# Designing a minibinder against a LexA DNA-binding domain

An arginine stood out on one helix of the target, with a second arginine and a lysine about a turn further along. Next to this positive patch lay a pair of serines and a short loop. The target was the LexA repressor DNA-binding domain-containing protein from Clostridium, and the binder was a 91-residue miniprotein.

Target sequence: MLTEKQQEILDIIKNYIGKEKISPTVREIGKLAGLASTSSVHAHIERLERKGYIYRSSNCPRSIRIKDNI

Starting binder sequence: SMLRRMMRMYAEWLEEEPPRNSFDLRDALFDAADEFGIYDPDEAREIYHRVLAEVLGEDVDRLRRMSDREIWELVREDVEDFIRRLRRAVE

A model of the two together, with the target as the first chain:
């Protein structure tokens, strides 16, 4: 299950990728989600990844991909 | 109180999906905190330590010095007992 904020962040990532055709950066996600702290954004991304909603490559910028079957 | 409502939500989620590792145990609390608008991981971690200390009957300073894996080792012996204690604490 996703929290309201986690669902919002997932939707932001989906919309950004659909429009821009590339992954957003952490900073871009934070700006769109209204989160002032980069650590808060990282924490949400980690939880989305552990819950199986996204993938990403370690230490690779703009590497977030949506897991379509969730 | 907000803390007790958060703990009640935490208990409900753990009852539906019992934790199998340190991430499951911690993230369920962080998710509960998130529902109450606590997005800062340092704040959520402090709440996590306080809740676990209360439920386990431990000193919060002890938990602050422990890794998430070490805290999980305290809980994993009897996950159902932990959940039962958590439920009791919010009733």
């Amino acid at each position: 299950m996703l929290t309201e904020k986690q669902q919002e962040i997932l939707d932001i990532i989906k919309n950004y990728i659909g429009k821009e055709k590339i992954s957003p950066t952490v900073r871009e996600i934070g700006k769109l989600a209204g989160l002032a702290s980069t650590s808060s954004v990282h924490a949400h991304i980690e939880r989305l990844e552990r819950k199986g909603y996204i993938y990403r490559s370690s230490n690779c910028p703009r590497s977030i991909r949506i897991k379509d079957n969730i | 109180s907000m803390l007790r409502r958060m703990m009640r939500m935490y208990a409900e989620w753990l009852e539906e999906e019992p934790p199998r590792n340190s991430f499951d145990l911690r993230d369920a609390l962080f998710d509960a905190a998130d529902e109450f608008g606590i997005y800062d991981p340092d704040e959520a971690r402090e709440i996590y330590h306080r809740v676990l200390a209360e439920v386990l009957g431990e000193d919060v300073d002890r938990l602050r010095r422990m890794s998430d894996r070490e805290i999980w080792e305290l809980v994993r012996e009897d996950v159902e007992d932990f959940i039962r204690r958590l439920r009791r604490a919010v009733e």

All structures and effects described here were computed, from predicted models assessed at the interface, and none was measured.

In the starting model, the binder's second helix lay across the positive patch. Its Asp27 formed a salt bridge with target Arg50, Asp31 with Arg47 and Lys51, and Asp34 with Arg47. Binder Phe23 and Phe30 rested against Arg50 and Arg47, respectively. The following loop and the start of the third helix reached target Ser39 and Ser40. Each mutant was built on, and compared with, the best design so far.

## Glutamate in place of Asp40, alanine in place of Pro41, aspartate in place of Glu91

With these three edits, the binder's predicted engagement with the target was enhanced. Binder Asp40 had only grazed the target serines. The longer Glu40 lay against target Leu35 and Ala36 and hydrogen-bonded to the Ala36 backbone and to Ser40. Binder Pro41 had rested on target Ser39, Ser40 and Ala43, whereas Ala41 touched Ser40 and made a backbone hydrogen bond to it. Unlike proline, alanine has a backbone NH to donate.

Binder residue 91 made no lasting contact. Elsewhere, binder Tyr39 gained a backbone hydrogen bond to target His44, while binder Asp34 lost hold of His44 and Glu35 lost a hydrogen bond to the target Glu4 backbone. No single edit could be credited, and all three were carried forward.

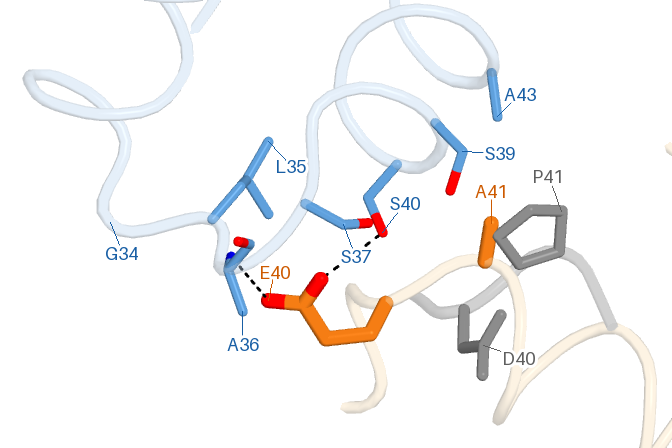
Glutamate in place of Asp40 and alanine in place of Pro41 near target Leu35, Ala36 and Ser40, with old side chains gray, new ones orange and target residues blue. In every panel, a dashed line is a polar contact in that particular model; a bond that most other predictions lack is treated as absent in the text.

## Aspartate in place of Phe23, glutamate in place of Asp31, asparagine in place of Ala41

Together, these edits greatly weakened predicted binding and were discarded. The mutant had no reliable placement on the target, so its new contacts could not be read. It had given up the ring against target Arg50, lengthened the acid bridging Arg47 and Lys51, and enlarged the residue beside Ser40. Any of these might have been responsible.

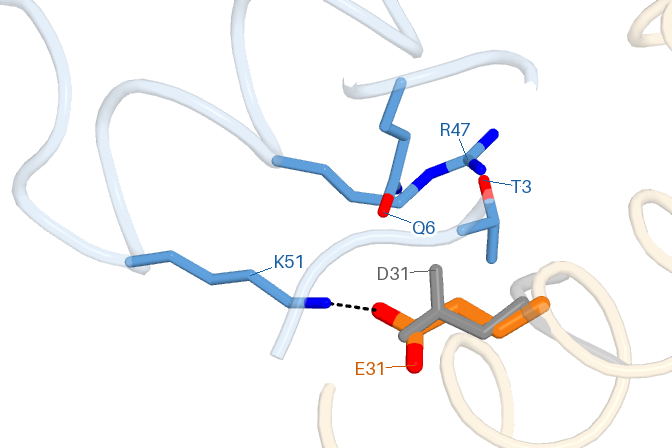
Glutamate in place of Asp31, with target Thr3, Gln6, Arg47 and Lys51.

## Methionine in place of Arg26, phenylalanine in place of Asp31, aspartate in place of Glu35

In modelled binding, this mutant was severely impaired, with no trustworthy docking, and it was dropped. Removing binder Arg26 might have eased repulsion from target Arg50, and binder Glu35 had only brushed the target. Phenylalanine, however, could not replace the salt bridges from Asp31 to target Arg47 and Lys51, making that edit a plausible but unproven cause.

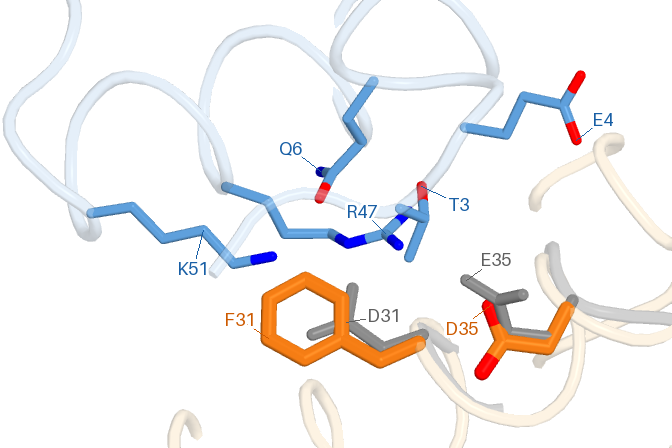
Phenylalanine in place of Asp31 and aspartate in place of Glu35, laid onto the earlier design's pose near target Thr3, Glu4, Arg47 and Lys51.

## Lysine in place of Ala41

What this edit did was sharply reduce predicted binding, so alanine stayed. Binder Ala41 had sat directly against target Ser40, and the lysine mutant found no dependable pose. A long, positive side chain probably suited neither that close approach nor the positive surface nearby.

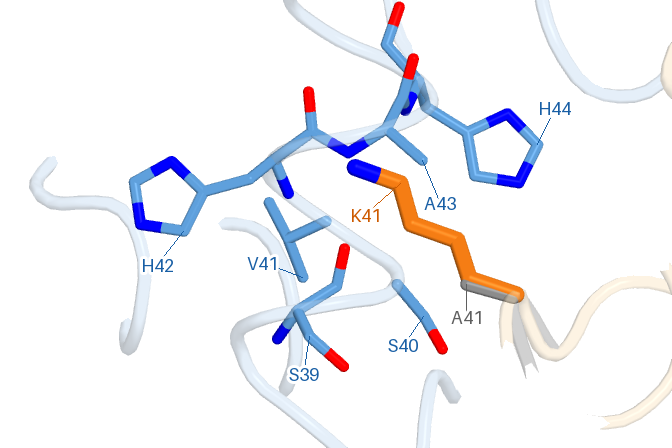
Lysine in place of Ala41, laid onto the earlier design's pose beside target Ser39, Ser40, Ala43 and His44.

## Tyrosine in place of Phe30, aspartate in place of Glu40, phenylalanine in place of Leu63

With this mutant, binding was expected to fall far below that of the best design so far, and it was set aside. Its position on the target was uncertain. The edits added a hydroxyl to the ring against target Arg47, shortened the acid that reached Ala36 and Ser40, and enlarged a residue outside the interface. The starting design had docked with Asp40, so that reversal alone was not a sure explanation.

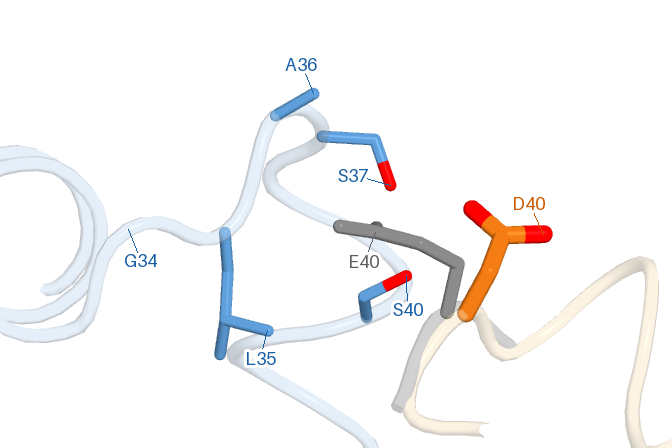
Aspartate in place of Glu40, with target Leu35, Ala36, Ser37 and Ser40.

## Arginine in place of Glu16

Once the binder took on arginine here, its predicted engagement was enhanced, and the edit was kept. Neither the old nor the new residue, in the binder's first helix, touched the target consistently. The contacts did not explain the gain.

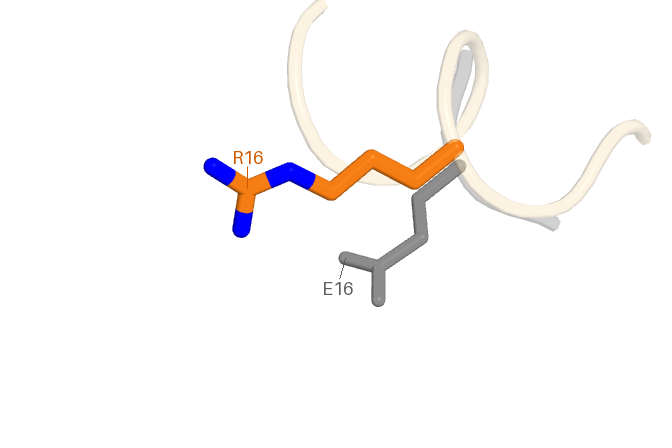
Arginine in place of Glu16, with no target residue close enough to be drawn.

## Methionine in place of Phe30

This edit weakened predicted binding and was not kept. Methionine still lay against target Arg47, as phenylalanine had. A flat aromatic ring can stack with arginine's guanidinium group, and a flexible thioether was probably a poorer partner.

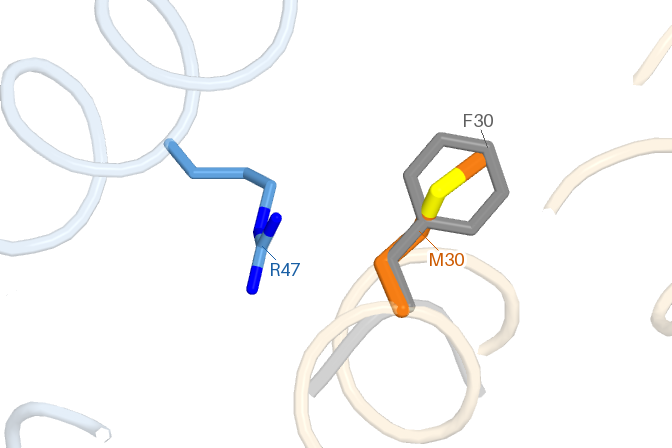
Methionine in place of Phe30, beside target Arg47.

## Glutamate in place of Asp27, leucine in place of Asp34, glycine in place of Glu40

The modelled binding of this mutant was heavily impaired, and none of its edits was retained. No convincing complex emerged. Leucine could not reproduce the bonds from binder Asp34 to target Thr3 and Arg47, glycine removed the side chain reaching Ala36 and Ser40, and the acid facing Arg50 grew longer. Their separate costs remained unknown.

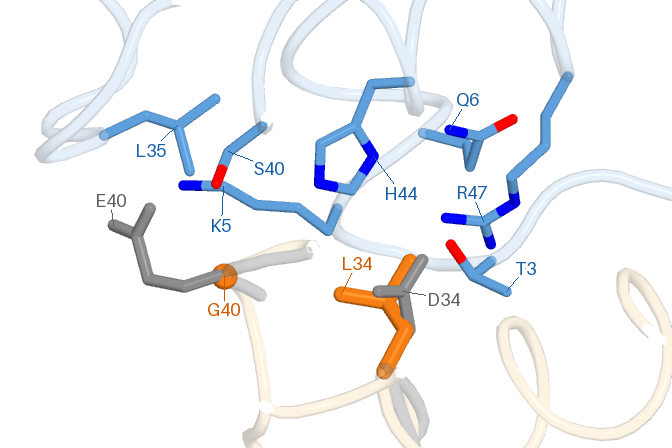
Leucine in place of Asp34 and glycine in place of Glu40, laid onto the earlier design's pose near target Thr3, Leu35, Ser40 and Arg47.

## Phenylalanine in place of Tyr39

Removing this hydroxyl left predicted binding essentially as it was, and tyrosine remained. Both residues, in the binder's loop, rested on target Lys5 and hydrogen-bonded through their backbone to His44. Neither contact appeared to need the hydroxyl.

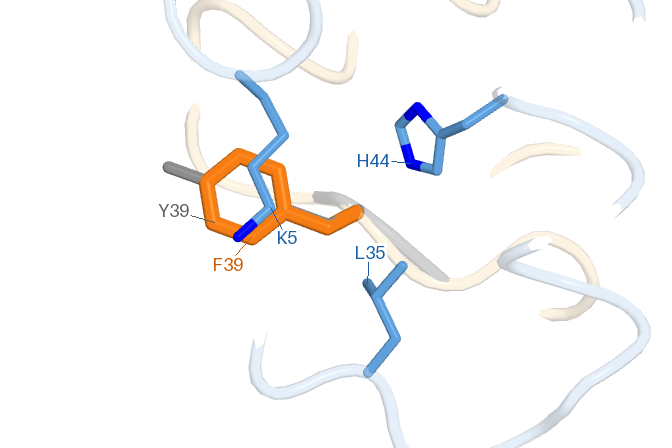
Phenylalanine in place of Tyr39, with target Lys5, Leu35 and His44.

## Tyrosine in place of Phe23, aspartate in place of Arg26, glutamate in place of Tyr39

Binding was expected to drop steeply with these edits, which were discarded. Aspartate near target Arg50 and glutamate near Lys5 looked complementary in charge, yet the mutant had no reliable pose. Losing the ring at binder position 39, or altering the one against Arg50, might have outweighed any attraction, but the effects could not be separated.

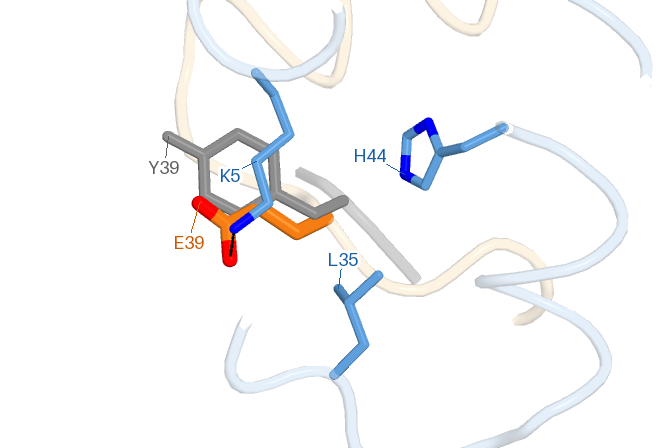
Glutamate in place of Tyr39, with target Lys5, Leu35 and His44.

## Lysine in place of Glu40

When the binder took on lysine here, its computed engagement was badly impaired, so glutamate stayed. Lys40 only skimmed target Ser40, losing both hydrogen bonds and the packing on Leu35 and Ala36. The site probably called for a hydrogen-bond acceptor, which lysine's ammonium group is not. A new contact between binder Trp13 and target Met1 did not compensate.

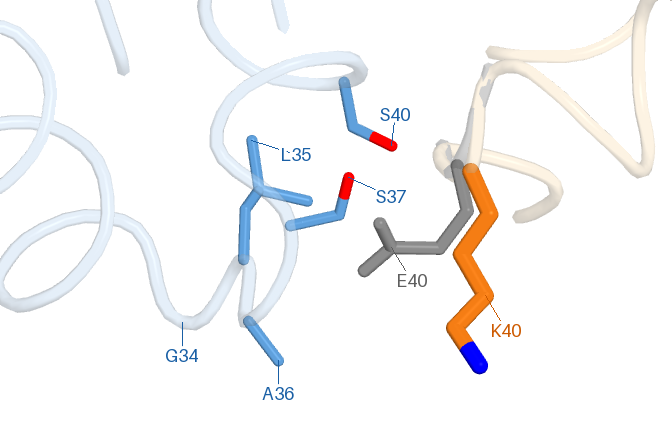
Lysine in place of Glu40, with target Leu35, Ala36, Ser37 and Ser40.

## Asparagine in place of Asp34

This edit weakened predicted binding and was rejected. Asn34 kept the packing and hydrogen bond with target Thr3, but its link to Arg47 was a hydrogen bond where aspartate had made a salt bridge. Because the two side chains are nearly the same shape, the loss pointed to the value of the charge.

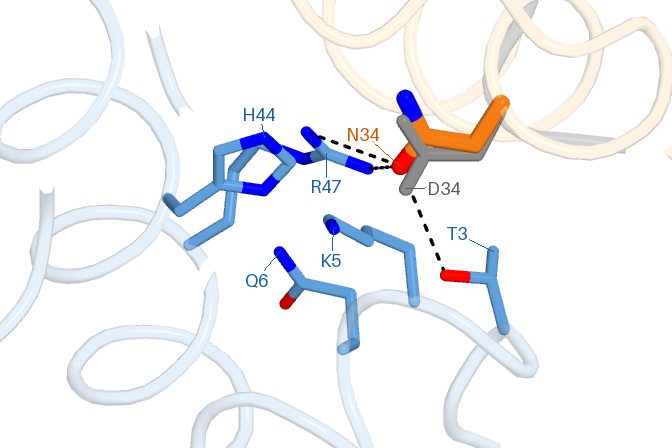
Asparagine in place of Asp34, with target Thr3, Lys5, His44 and Arg47.

## Phenylalanine in place of Trp13

In modelled binding, this mutant was improved, and it became the best design so far. Trp13, in the binder's first helix, had made no lasting target contact, and Phe13 only brushed target Met1. So faint a contact did little to explain the gain.

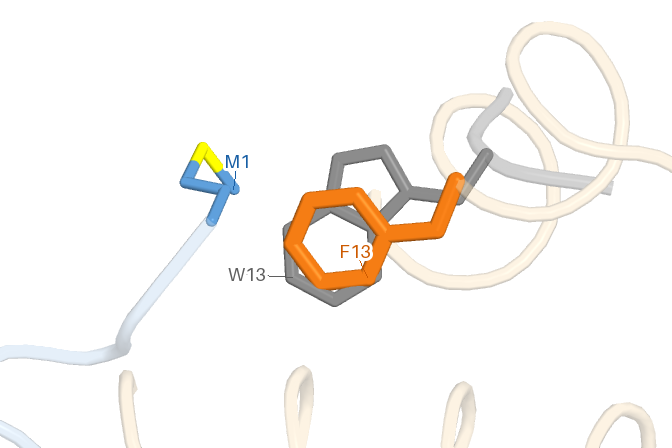
Phenylalanine in place of Trp13, near target Met1.

## Proline in place of Glu40

Proline here greatly reduced predicted binding and was not adopted. The mutant could not be placed with confidence. Proline lacked the carboxylate that had reached target Ala36 and Ser40, and its ring may also have constrained the binder's loop.

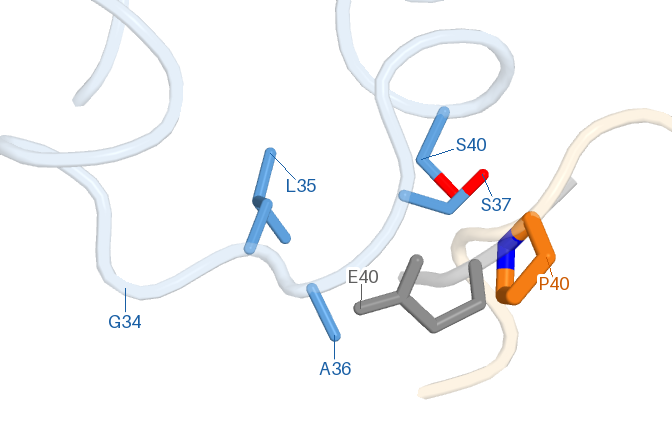
Proline in place of Glu40, with target Leu35, Ala36, Ser37 and Ser40.

## Glutamine in place of Asp27

With glutamine here, binding was expected to fall far below that of the best design so far, so aspartate remained. Binder Asp27 had lain against target Arg47 and formed a salt bridge with Arg50, whereas the mutant had no credible pose. Loss of charge was a likely cause, although glutamine's extra length may have contributed.

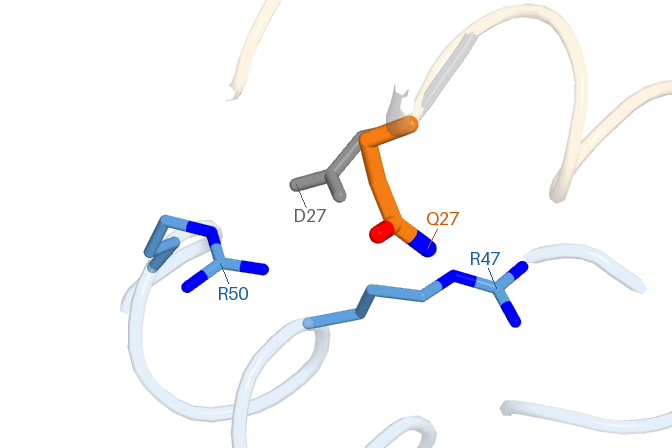
Glutamine in place of Asp27, laid onto the earlier design's pose beside target Arg47 and Arg50.

## Lysine in place of Met9, glycine in place of Ala53, isoleucine in place of Glu58

With these three edits, the binder's predicted engagement was enhanced, and all were carried forward. They lay in its first helix, its third helix and a loop, respectively, and none touched the target steadily before or after. The contacts offered no explanation, and no edit could be singled out.

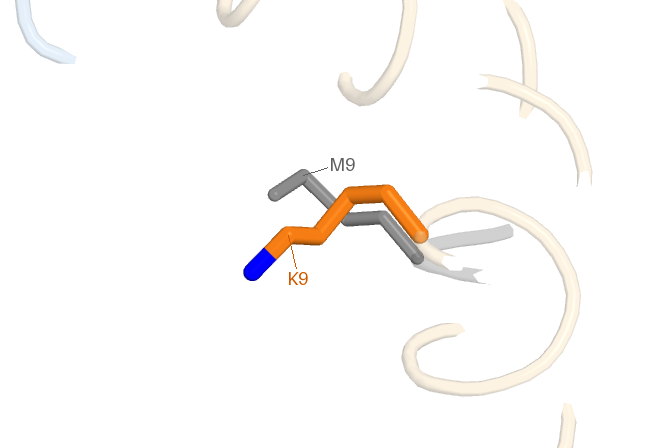
Lysine in place of Met9, with no target residue close enough to be drawn.

## Leucine in place of Glu40

This edit greatly weakened predicted binding and was dropped. Leucine might have seemed a natural partner for target Leu35, but it only grazed Leu35, Ser37 and Ser40 and made neither of glutamate's hydrogen bonds. As with lysine and proline, the missing carboxylate was the likely problem.

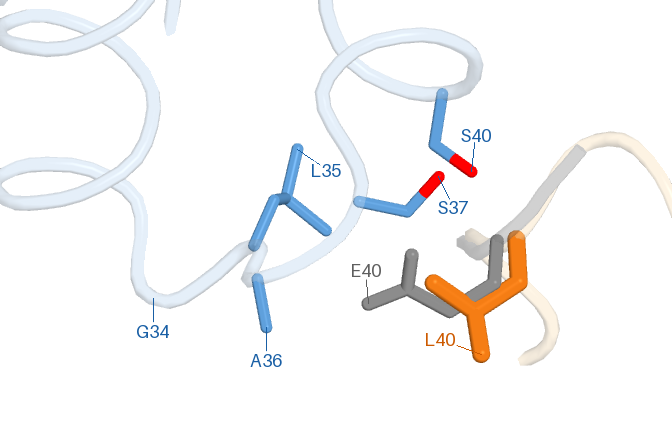
Leucine in place of Glu40, with target Leu35, Ala36, Ser37 and Ser40.

## Tryptophan in place of Asp34

The modelled binding of this mutant was severely impaired, with no dependable docking, and aspartate stayed. Binder Asp34 had fitted against target Thr3 and Lys5 while bonding to Thr3 and Arg47. Tryptophan removed the charge, as asparagine had, and its bulk probably accounted for the larger loss.

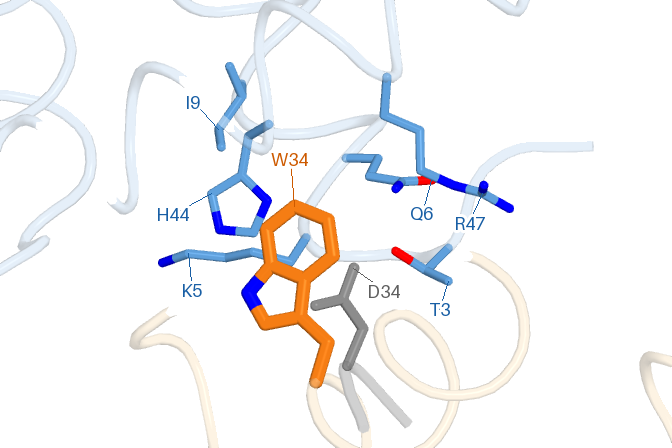
Tryptophan in place of Asp34, with target Thr3, Lys5, His44 and Arg47.

## The final design and what the target wanted

The best design overall carried Lys9, Phe13, Arg16, Glu40, Ala41, Gly53, Ile58 and Asp91. It was predicted to bind far better than the starting design, through a confidently modelled interface.

Final binder sequence: SMLRRMMRKYAEFLEREPPRNSFDLRDALFDAADEFGIYEADEAREIYHRVLGEVLGIDVDRLRRMSDREIWELVREDVEDFIRRLRRAVD

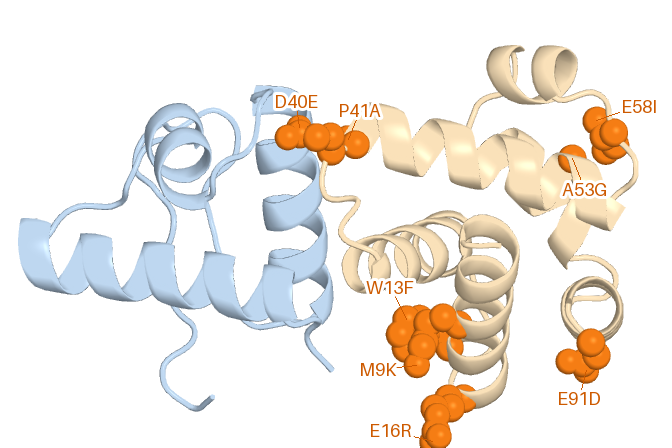
The final complex, with the target pale blue, the binder pale orange and side chains that differ from the start shown as orange spheres.

Several retained edits lay outside the interface and yielded no rule about contacts. Within it, the predictions favored acids at binder positions 27, 31 and 34, facing target Arg47, Arg50 and Lys51. Single edits supported aspartate at 27 and 34, while Asp31 was changed only alongside other residues.

They also favored phenylalanine over methionine at binder position 30, against target Arg47, and accepted either tyrosine or phenylalanine at 39, against Lys5. Binder Phe23 stayed against Arg50 but was never tested alone. Near target Ala36 and Ser40, the preferred pairing was glutamate at binder position 40, to accept hydrogen bonds, and a small alanine at 41.

The changes to avoid, according to the predictions, were neutralizing Asp27 or Asp34, adding bulk at 34, putting lysine at 41, and trading Glu40 for lysine, leucine or proline.